Stepwise edits to a nanobody designed against EngB

The target is the probable GTP-binding protein EngB from Gammaproteobacteria: MNNRYQQASFAFSANREDQLAADARIEIAFAGRSNAGKSSALNTLTNQKALARVSRTPGRTQLINYFALPEAGCYLVDLPGYGYAEVPEQMRAHWQALLGRYLLTRAVLRGIVLLMDIRHPMKDLDIRMLECCAERQLPAHILLTKADKLSRGAAGKQLQAVRGELANWHAPFSVQMFSSLKKEGLPALVAQLDQWMAGDDDAC

The starting nanobody, numbered sequentially along its chain like the target, is: QVQLQESGGGLVQAGGSLRLSCAASGNTSRIYAMGWYRQAPGKEREFVAAINRYGAAEYADSVKGRFTISRDNAKNTVYLQMNSLKPEDTAVYYCASRSRKYWGQGTQVTVSS

The predicted pose of the binder on its target:
Amino acid sequence: MNNRYQQASFAFSANREDQLAADARIEIAFAGRSNAGKSSALNTLTNQKALARVSRTPGRTQLINYFALPEAGCYLVDLPGYGYAEVPEQMRAHWQALLGRYLLTRAVLRGIVLLMDIRHPMKDLDIRMLECCAERQLPAHILLTKADKLSRGAAGKQLQAVRGELANWHAPFSVQMFSSLKKEGLPALVAQLDQWMAGDDDAC
Amino acid sequence: QVQLQESGGGLVQAGGSLRLSCAASGNTSRIYAMGWYRQAPGKEREFVAAINRYGAAEYADSVKGRFTISRDNAKNTVYLQMNSLKPEDTAVYYCASRSRKYWGQGTQVTVSS
């Protein structure tokens, strides 16, 4: 079974709001702390090592990277990893402001896939991202990554704990486990993305 | 299945204000985001503003701070409040879905000196 995400290709990078895709009809964003496994998850989703390599290129890890889907105007948007300390304070402040405005104002944004390491979920910066999403009732789908690093019992406990915490948010948030190594959780992720891509005349 | 109808255009002096309306009818649940585009004589149609069903709104740089897009869910209507109008804002303004599948017929806005 082929899916549209396997045909994703790098389109361009953005550093400012005026550089976002002018032709966009749909954007789905990927975000997470540095080292939460975002590049591996994108590579697994797209089955394309070149996309993961673009996300890890020096200078591009600090940009918004646009990956075009085969349908015109439909994009996966790879947001900079947060919590990365290698940049000057002024640049970090710039990125925090840009990401906040993106989440609060981007009219074509359908949802955000938020990656968290299952061993350390719901850290302060993750919660701040979810607060931005909740303000506009923007859907967020949490991937608890690196599930292969825990026993099934421990992974299940973490999933239940995160679900319990999310129930208090009163926002369209969901969570699943995900393992890039074992490709576990990929069908559920694809189903969520397809749901955000479908259902109206702006759809892909 | 969706029809878009603009209103509120007209002639206004520079510095003045106008409010455009776009009423949507038909199967409006199929529209995630609606917006405004404009086309001045001899120029290509350009994006002005868009708003989605959750209220997230974005603007072209040329109108930020002067134009405000809003929506009334009960009336299936999107509004464009245009303040501090300039002669370069003169154009035909089109309401459209963000997919550009549905377009209104356009309403003329003329800003005189």

All structures and effects on binding described here are inferred by computation, and none has been measured.

Step 1 makes the edit Y54N in CDR2, which is expected to enhance affinity. The binder's Y54 lies against target Q137 and P139, whereas the smaller asparagine only grazes target R136 and Q137. Elsewhere, binder R98 gains a hydrogen bond to the backbone of target A22, and binder R30 loses its packing against target D200. The aromatic ring appears dispensable, and removing it may let the binder settle differently. This variant becomes the working design.

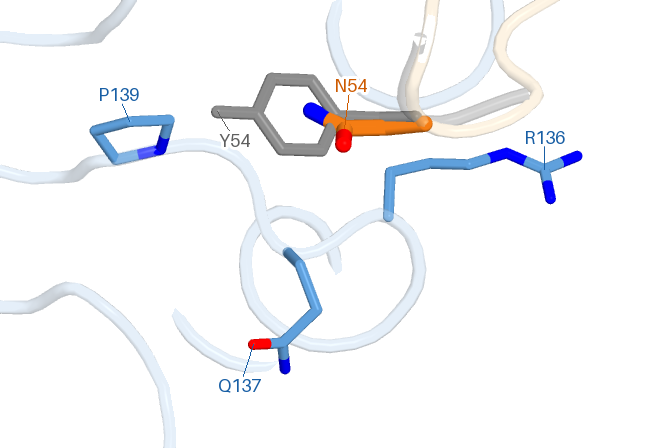
Y54N beside target R136, Q137 and P139, with the old side chain in gray, the new one in orange and target residues in blue. Each close-up shows one of several predicted models, with close polar atoms joined by dashes; the discussion ignores those that don't recur across predictions.

Step 2 pairs R30N in CDR1 with K101H in CDR3, and the result is expected to be a much weaker binder. Both original residues form salt bridges with target D201, and R30 also shares a backbone hydrogen bond with it. The variant cannot be placed reliably on the target. Neutral asparagine and mostly uncharged histidine probably leave the aspartate without its positive partners, although the two effects cannot be separated. Neither edit is kept.

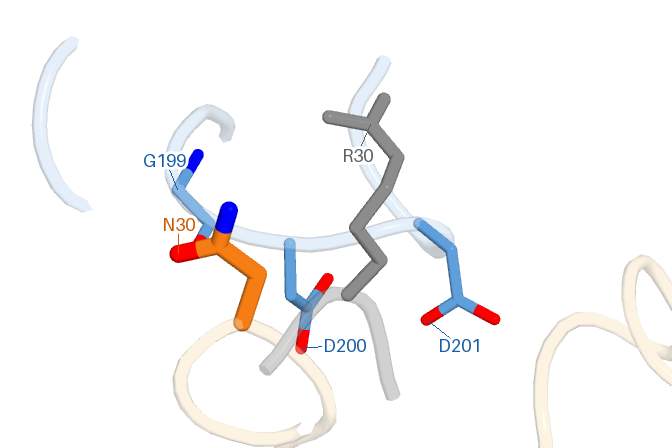
R30N with target G199, D200 and D201.

In step 3, S29G in CDR1 and S99R in CDR3 together are expected to reduce affinity sharply. Binder S29 only brushes target D200, but S99 fits against target R25 and D202 and hydrogen-bonds to the latter. No dependable binding mode emerges for the variant. A long, positive side chain beside R25 could cause crowding and repulsion, though the glycine may also contribute by loosening CDR1. Both serines stay.

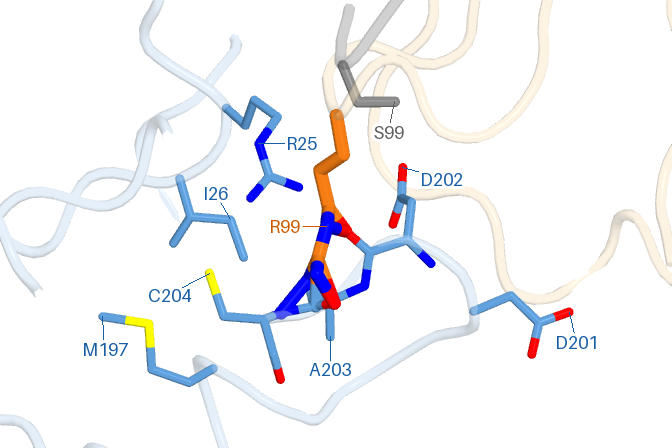
S99R and the surrounding target residues, including R25, D201 and D202.

Step 4 combines A56V in CDR2 with R100N in CDR3, giving what is expected to be a weaker binder. Valine keeps the alanine's contact with target T105 and adds one with R136, while asparagine gives up the arginine's faint contact with target D23. Binder E58 also stops packing against target A107. The branched valine may shift CDR2, but the loss cannot be assigned to either edit, and both are discarded.

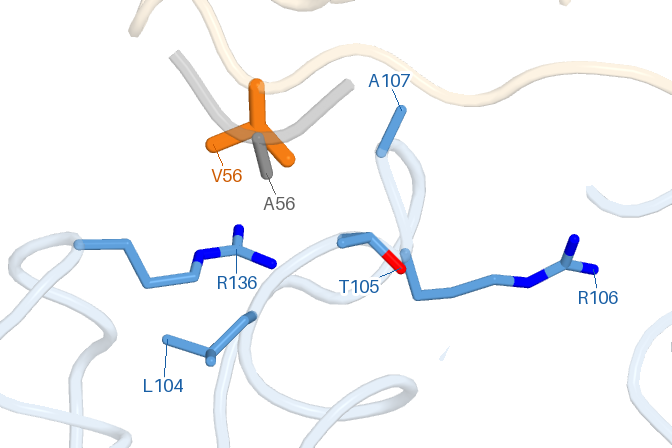
A56V near target T105, A107 and R136.

Step 5, S97L in CDR3, is expected to leave affinity about the same. Serine skims target D202, and leucine does little more with D201 and D202. Binder R30 regains its packing against target D200, but binder Y32 loses its contacts with D202 and binder K101 its salt bridge with D201. The added bulk seems to rearrange contacts along this acidic tail without net benefit, and S97 is retained.

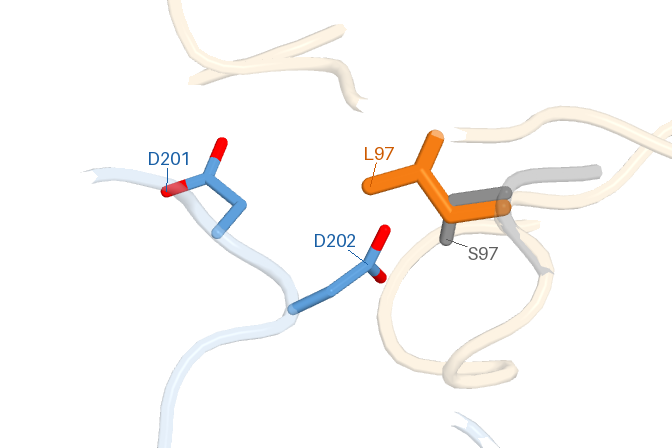
S97L with target D201 and D202.

Step 6 introduces I31H in CDR1 and is expected to reduce affinity greatly. The isoleucine makes only glancing contact with target D200 and D202, yet the histidine variant has no well-defined position on the target. The contacts do not explain so large an effect. One possibility is that the hydrophobic I31 supports the loop that presents its neighbors R30 and Y32. The edit is dropped.

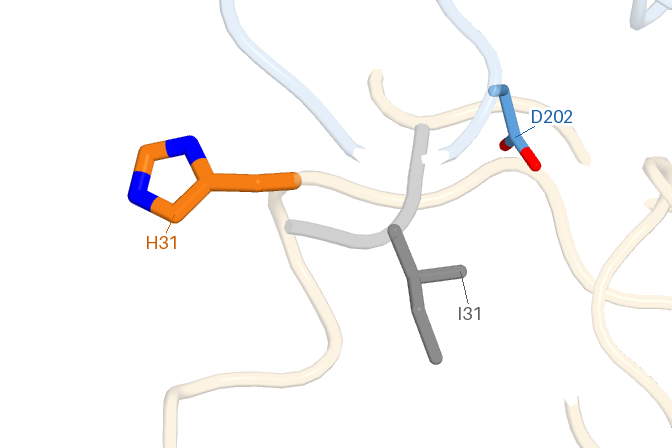
I31H, overlaid on the earlier design's pose, with target D202.

With R98Y in CDR3, the step 7 variant is expected to be a far weaker binder. Tyrosine preserves the packing against target V108 but loses the arginine's hydrogen bond to the backbone of target A22. It also removes a positive charge from the vicinity of target R106, apparently without enough benefit to compensate. The reach and hydrogen-bond donors of arginine seem to matter more than that repulsion, and R98 stays.

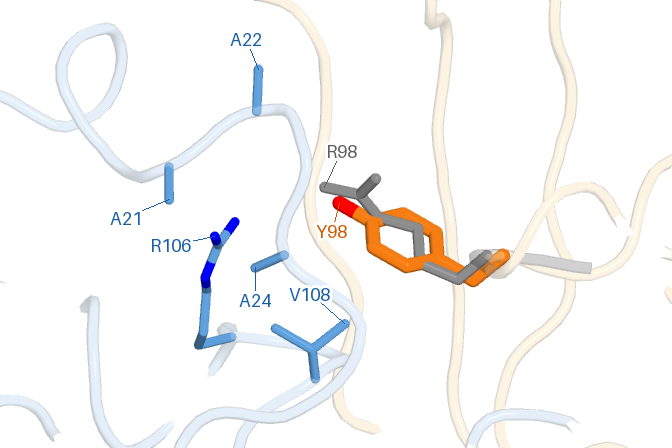
R98Y among target A22, A24, R106 and V108.

Step 8 tests A57S in CDR2, with essentially no change expected in affinity. Alanine lies at the fringe of target L104 and T105, and serine retains only a light touch on T105. The added hydroxyl finds no hydrogen-bond partner on the target, which may be why it makes so little difference. The working design keeps A57.

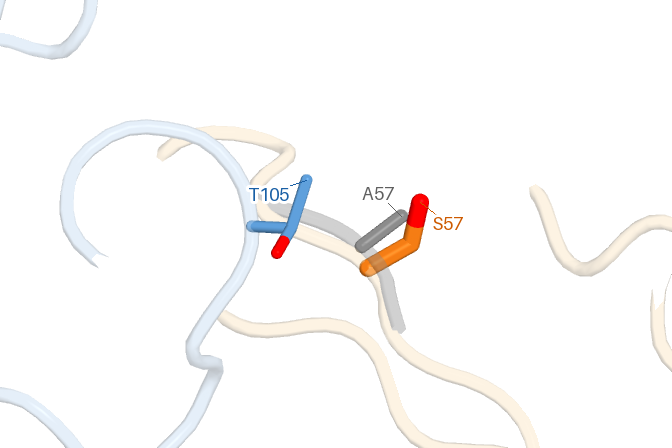
A57S next to target T105.

In step 9, Y32M in CDR1 is expected to reduce affinity substantially. The tyrosine rests against target R110 and D202, hydrogen-bonds to the backbone of target L109, and bonds to D202 through its own backbone. With methionine, the arrangement of the complex is uncertain. A flexible chain probably cannot replace the flat, rigid surface that an aromatic ring offers to R110. The edit is not carried forward.

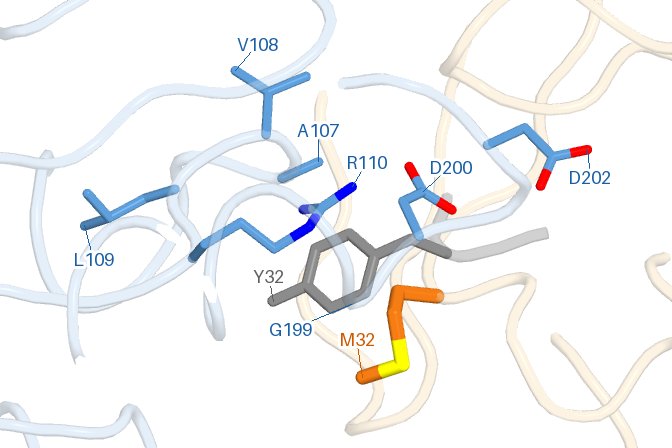
Y32M with nearby target residues, including L109, R110 and D202.

Step 10 makes the single edit A56S in CDR2, and the variant is expected to be a much weaker binder. The alanine's methyl group sits against target T105, and no reliable placement is found once it becomes serine. A hydroxyl here may have to shed water without gaining a partner. Together with step 4, this suggests a preference for a small nonpolar residue, although valine is not tested alone. A56 remains.

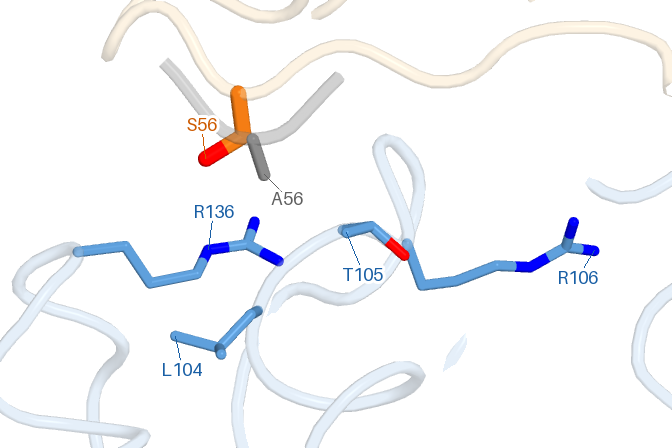
A56S near target L104, T105, R106 and R136.

Step 11 introduces A33V in CDR1, yielding what is expected to be a stronger binder. Alanine contributes a backbone hydrogen bond to target D202, whereas valine nestles against target A107 and V108. Binder A57 gains a backbone-to-backbone hydrogen bond with target T105, and binder R98 gains a hydrogen bond to the backbone of target A24 and packing against R25. In exchange, binder Y32 loses its contacts with D202, and binder R53 its salt bridge with target D200. Covering the nonpolar patch and fitting more closely around it plausibly outweighs these losses at the tail. V33 joins the working design.

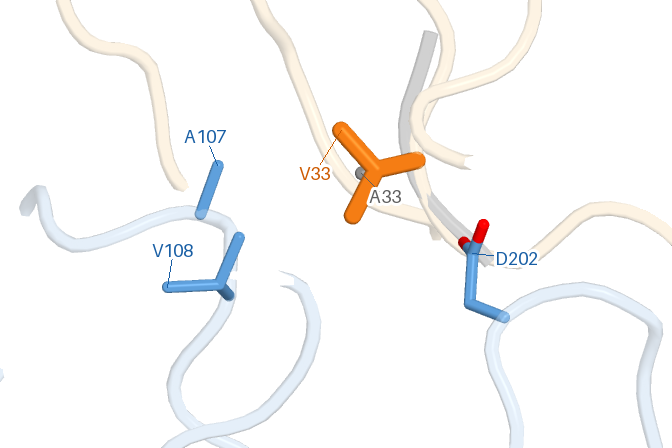
A33V with target A107, V108 and D202.

Step 12 combines T28I and Y32F, both in CDR1, and affinity is expected to stay roughly level. Binder position 28 has no lasting contact with the target in either form. Phenylalanine loses the hydrogen bond to target L109 but stays against R110 and recovers the contacts with D202. Binder R53 regains its salt bridge with target D200, while binder A57 loses its bond to target T105 and binder K101 its hold on target D201. These changes appear to cancel, and the pair is set aside.

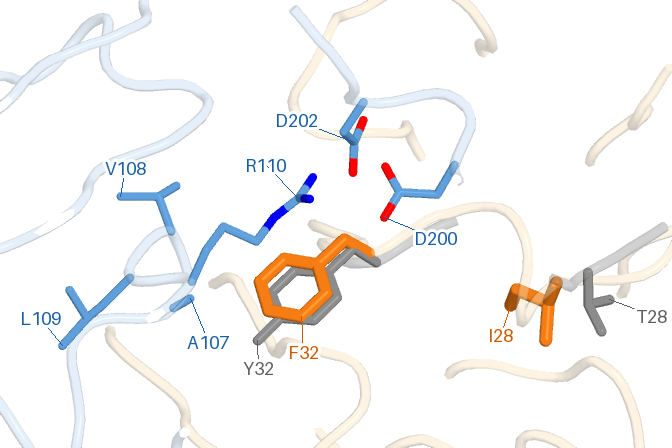
Y32F and T28I, with target residues including L109, R110, D200 and D202.

Step 13 applies Y32F alone, and this variant is expected to be a comparable binder. The ring still lies against target R110, although the hydrogen bond to target L109 disappears and binder R98 no longer packs against target R25. Set beside the methionine of step 9, this suggests that the ring is the useful part of the tyrosine and the hydroxyl is optional. The working design is unchanged.

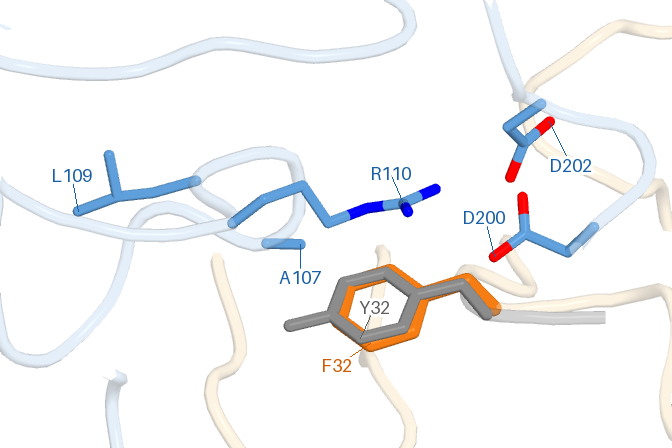
Y32F near target A107, L109 and R110.

In step 14, E58L in CDR2 is expected to reduce affinity severely. The glutamate packs against target R106 and A107, forming a salt bridge with the first and a hydrogen bond with the backbone of the second. The leucine variant yields no trustworthy model of the complex. Leucine has similar bulk but can make neither polar interaction, which points to the carboxylate as the important feature. E58 is retained.

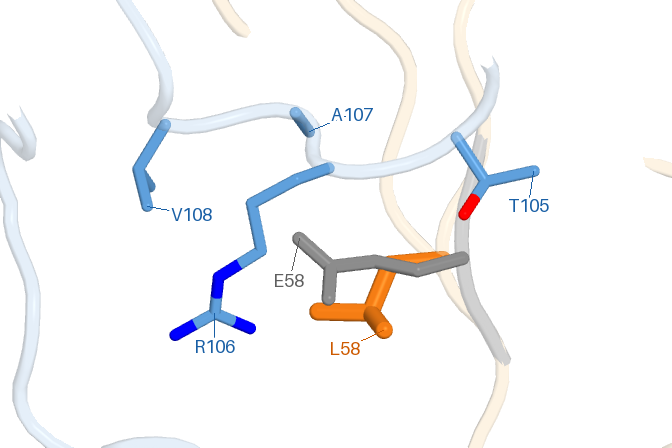
E58L, overlaid on the earlier design's pose, with target T105, R106, A107 and V108.

Step 15, G55N in CDR2, is expected to have little effect on affinity. Glycine and asparagine each make only marginal contact with target R136, and nothing changes elsewhere in the interface. The position seems to have room for a polar side chain without profiting from it. The edit is not adopted.

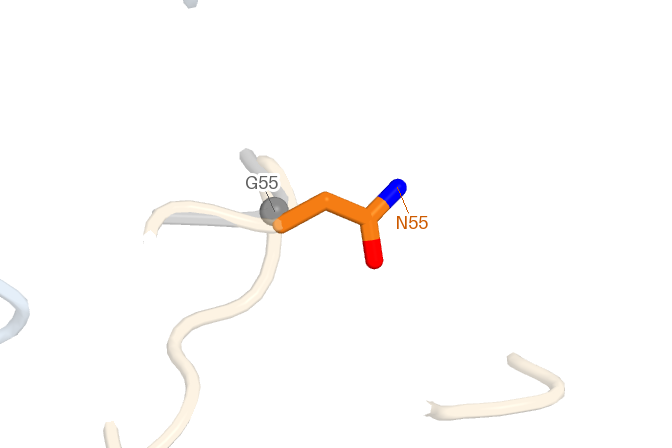
G55N, with no target residue close enough to be drawn.

Step 16 pairs V33K in CDR1 with R98V in CDR3, and the product is expected to be a far weaker binder. In the working design both residues contact target V108, with V33 also covering target A107, and R98 lying against target R25 and bonding to the backbones of A22 and A24. The variant's placement is unresolved. Lysine would bring a charge onto a nonpolar patch, and a valine side chain cannot make the arginine's hydrogen bonds, so either edit could be responsible. Both are rejected.

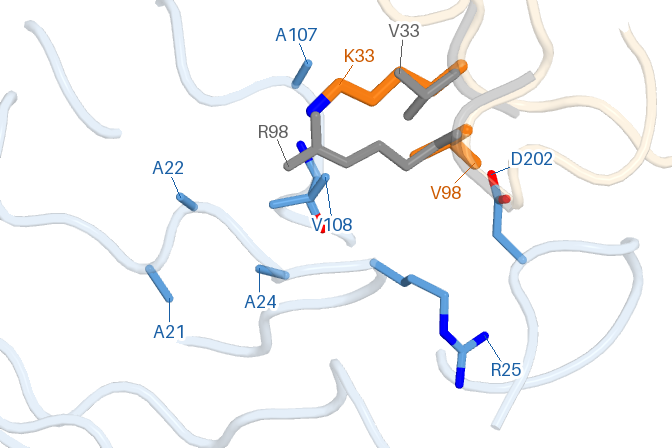
R98V and V33K, overlaid on the earlier design's pose, with target residues including A22, A24, A107 and V108.

Step 17 combines Y32F in CDR1 with R100G in CDR3 and is expected to enhance affinity. Phenylalanine again keeps the contact with target R110 and gives up the bond to L109, while neither arginine nor glycine at binder position 100 engages the target consistently. Because Y32F alone makes little difference in step 13, the gain probably comes from R100G, by itself or in concert with F32. The contacts do not account for it, though glycine may let CDR3 turn with less strain. Both edits enter the working design.

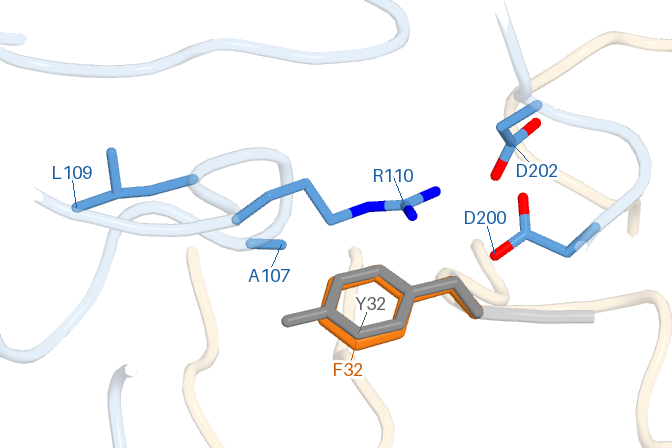
Y32F with target L109, R110, D200 and D202.

Step 18 makes the edit R98N in CDR3, which is expected to reduce affinity greatly. Here the arginine hydrogen-bonds to the backbone of target A24 and lies along V108, still close to the like charge of target R106. The asparagine variant cannot be positioned with any certainty. Its amide can donate hydrogen bonds, but the side chain is probably too short to serve both sites. As in step 7, arginine's combination of length and polar tip appears hard to replace, and R98 is kept.

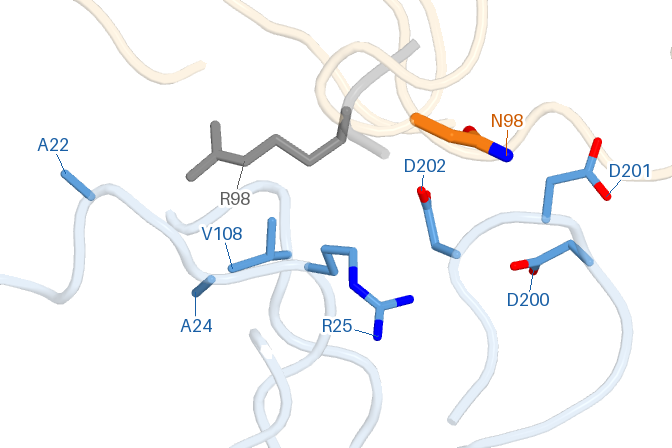
R98N, overlaid on the earlier design's pose, with target residues including A22, A24, R25 and V108.

The best design overall is that of step 17, which carries Y32F, A33V, Y54N and R100G and is expected to be a much stronger binder than the starting nanobody. Its interface is modelled with confidence, and its sequence is: QVQLQESGGGLVQAGGSLRLSCAASGNTSRIFVMGWYRQAPGKEREFVAAINRNGAAEYADSVKGRFTISRDNAKNTVYLQMNSLKPEDTAVYYCASRSGKYWGQGTQVTVSS

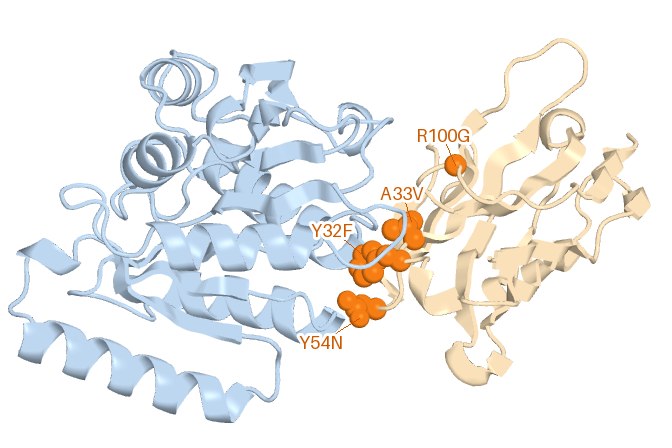
The whole final complex, with the target in pale blue, the binder in pale orange and the side chains that differ from the start as orange spheres.

Taken together, the predictions favor a binder that matches the mixed chemistry of the EngB segment from T105 to R110. This means a small nonpolar residue at binder position 56 against target T105, a glutamate at 58 for target R106 and the A107 backbone, a compact hydrophobic residue at 33 over target A107 and V108, and an aromatic ring at 32 against target R110. Binder N52, which is never edited, also bonds to the A107 backbone. Arginine is preferred at binder position 98, where it links target V108 to the backbone around A24. At the target's acidic tail, the models favor the binder's positive R30 and K101 around D201, supported by the unedited Y102, and a small polar residue at 99 beside D202, although the evidence here comes from paired edits.

The predictions disfavor removing the charged partners of target D201 or R106, replacing the arginine at binder position 98, exchanging the ring at 32 for a flexible chain, or making 31 or 56 more polar. The edits tried at binder positions 28, 55, 57 and 97 matter little. At 54 and 100, asparagine and glycine are favored despite making almost no contact with the target, so a gain in predicted affinity need not come from a new contact at the edited residue.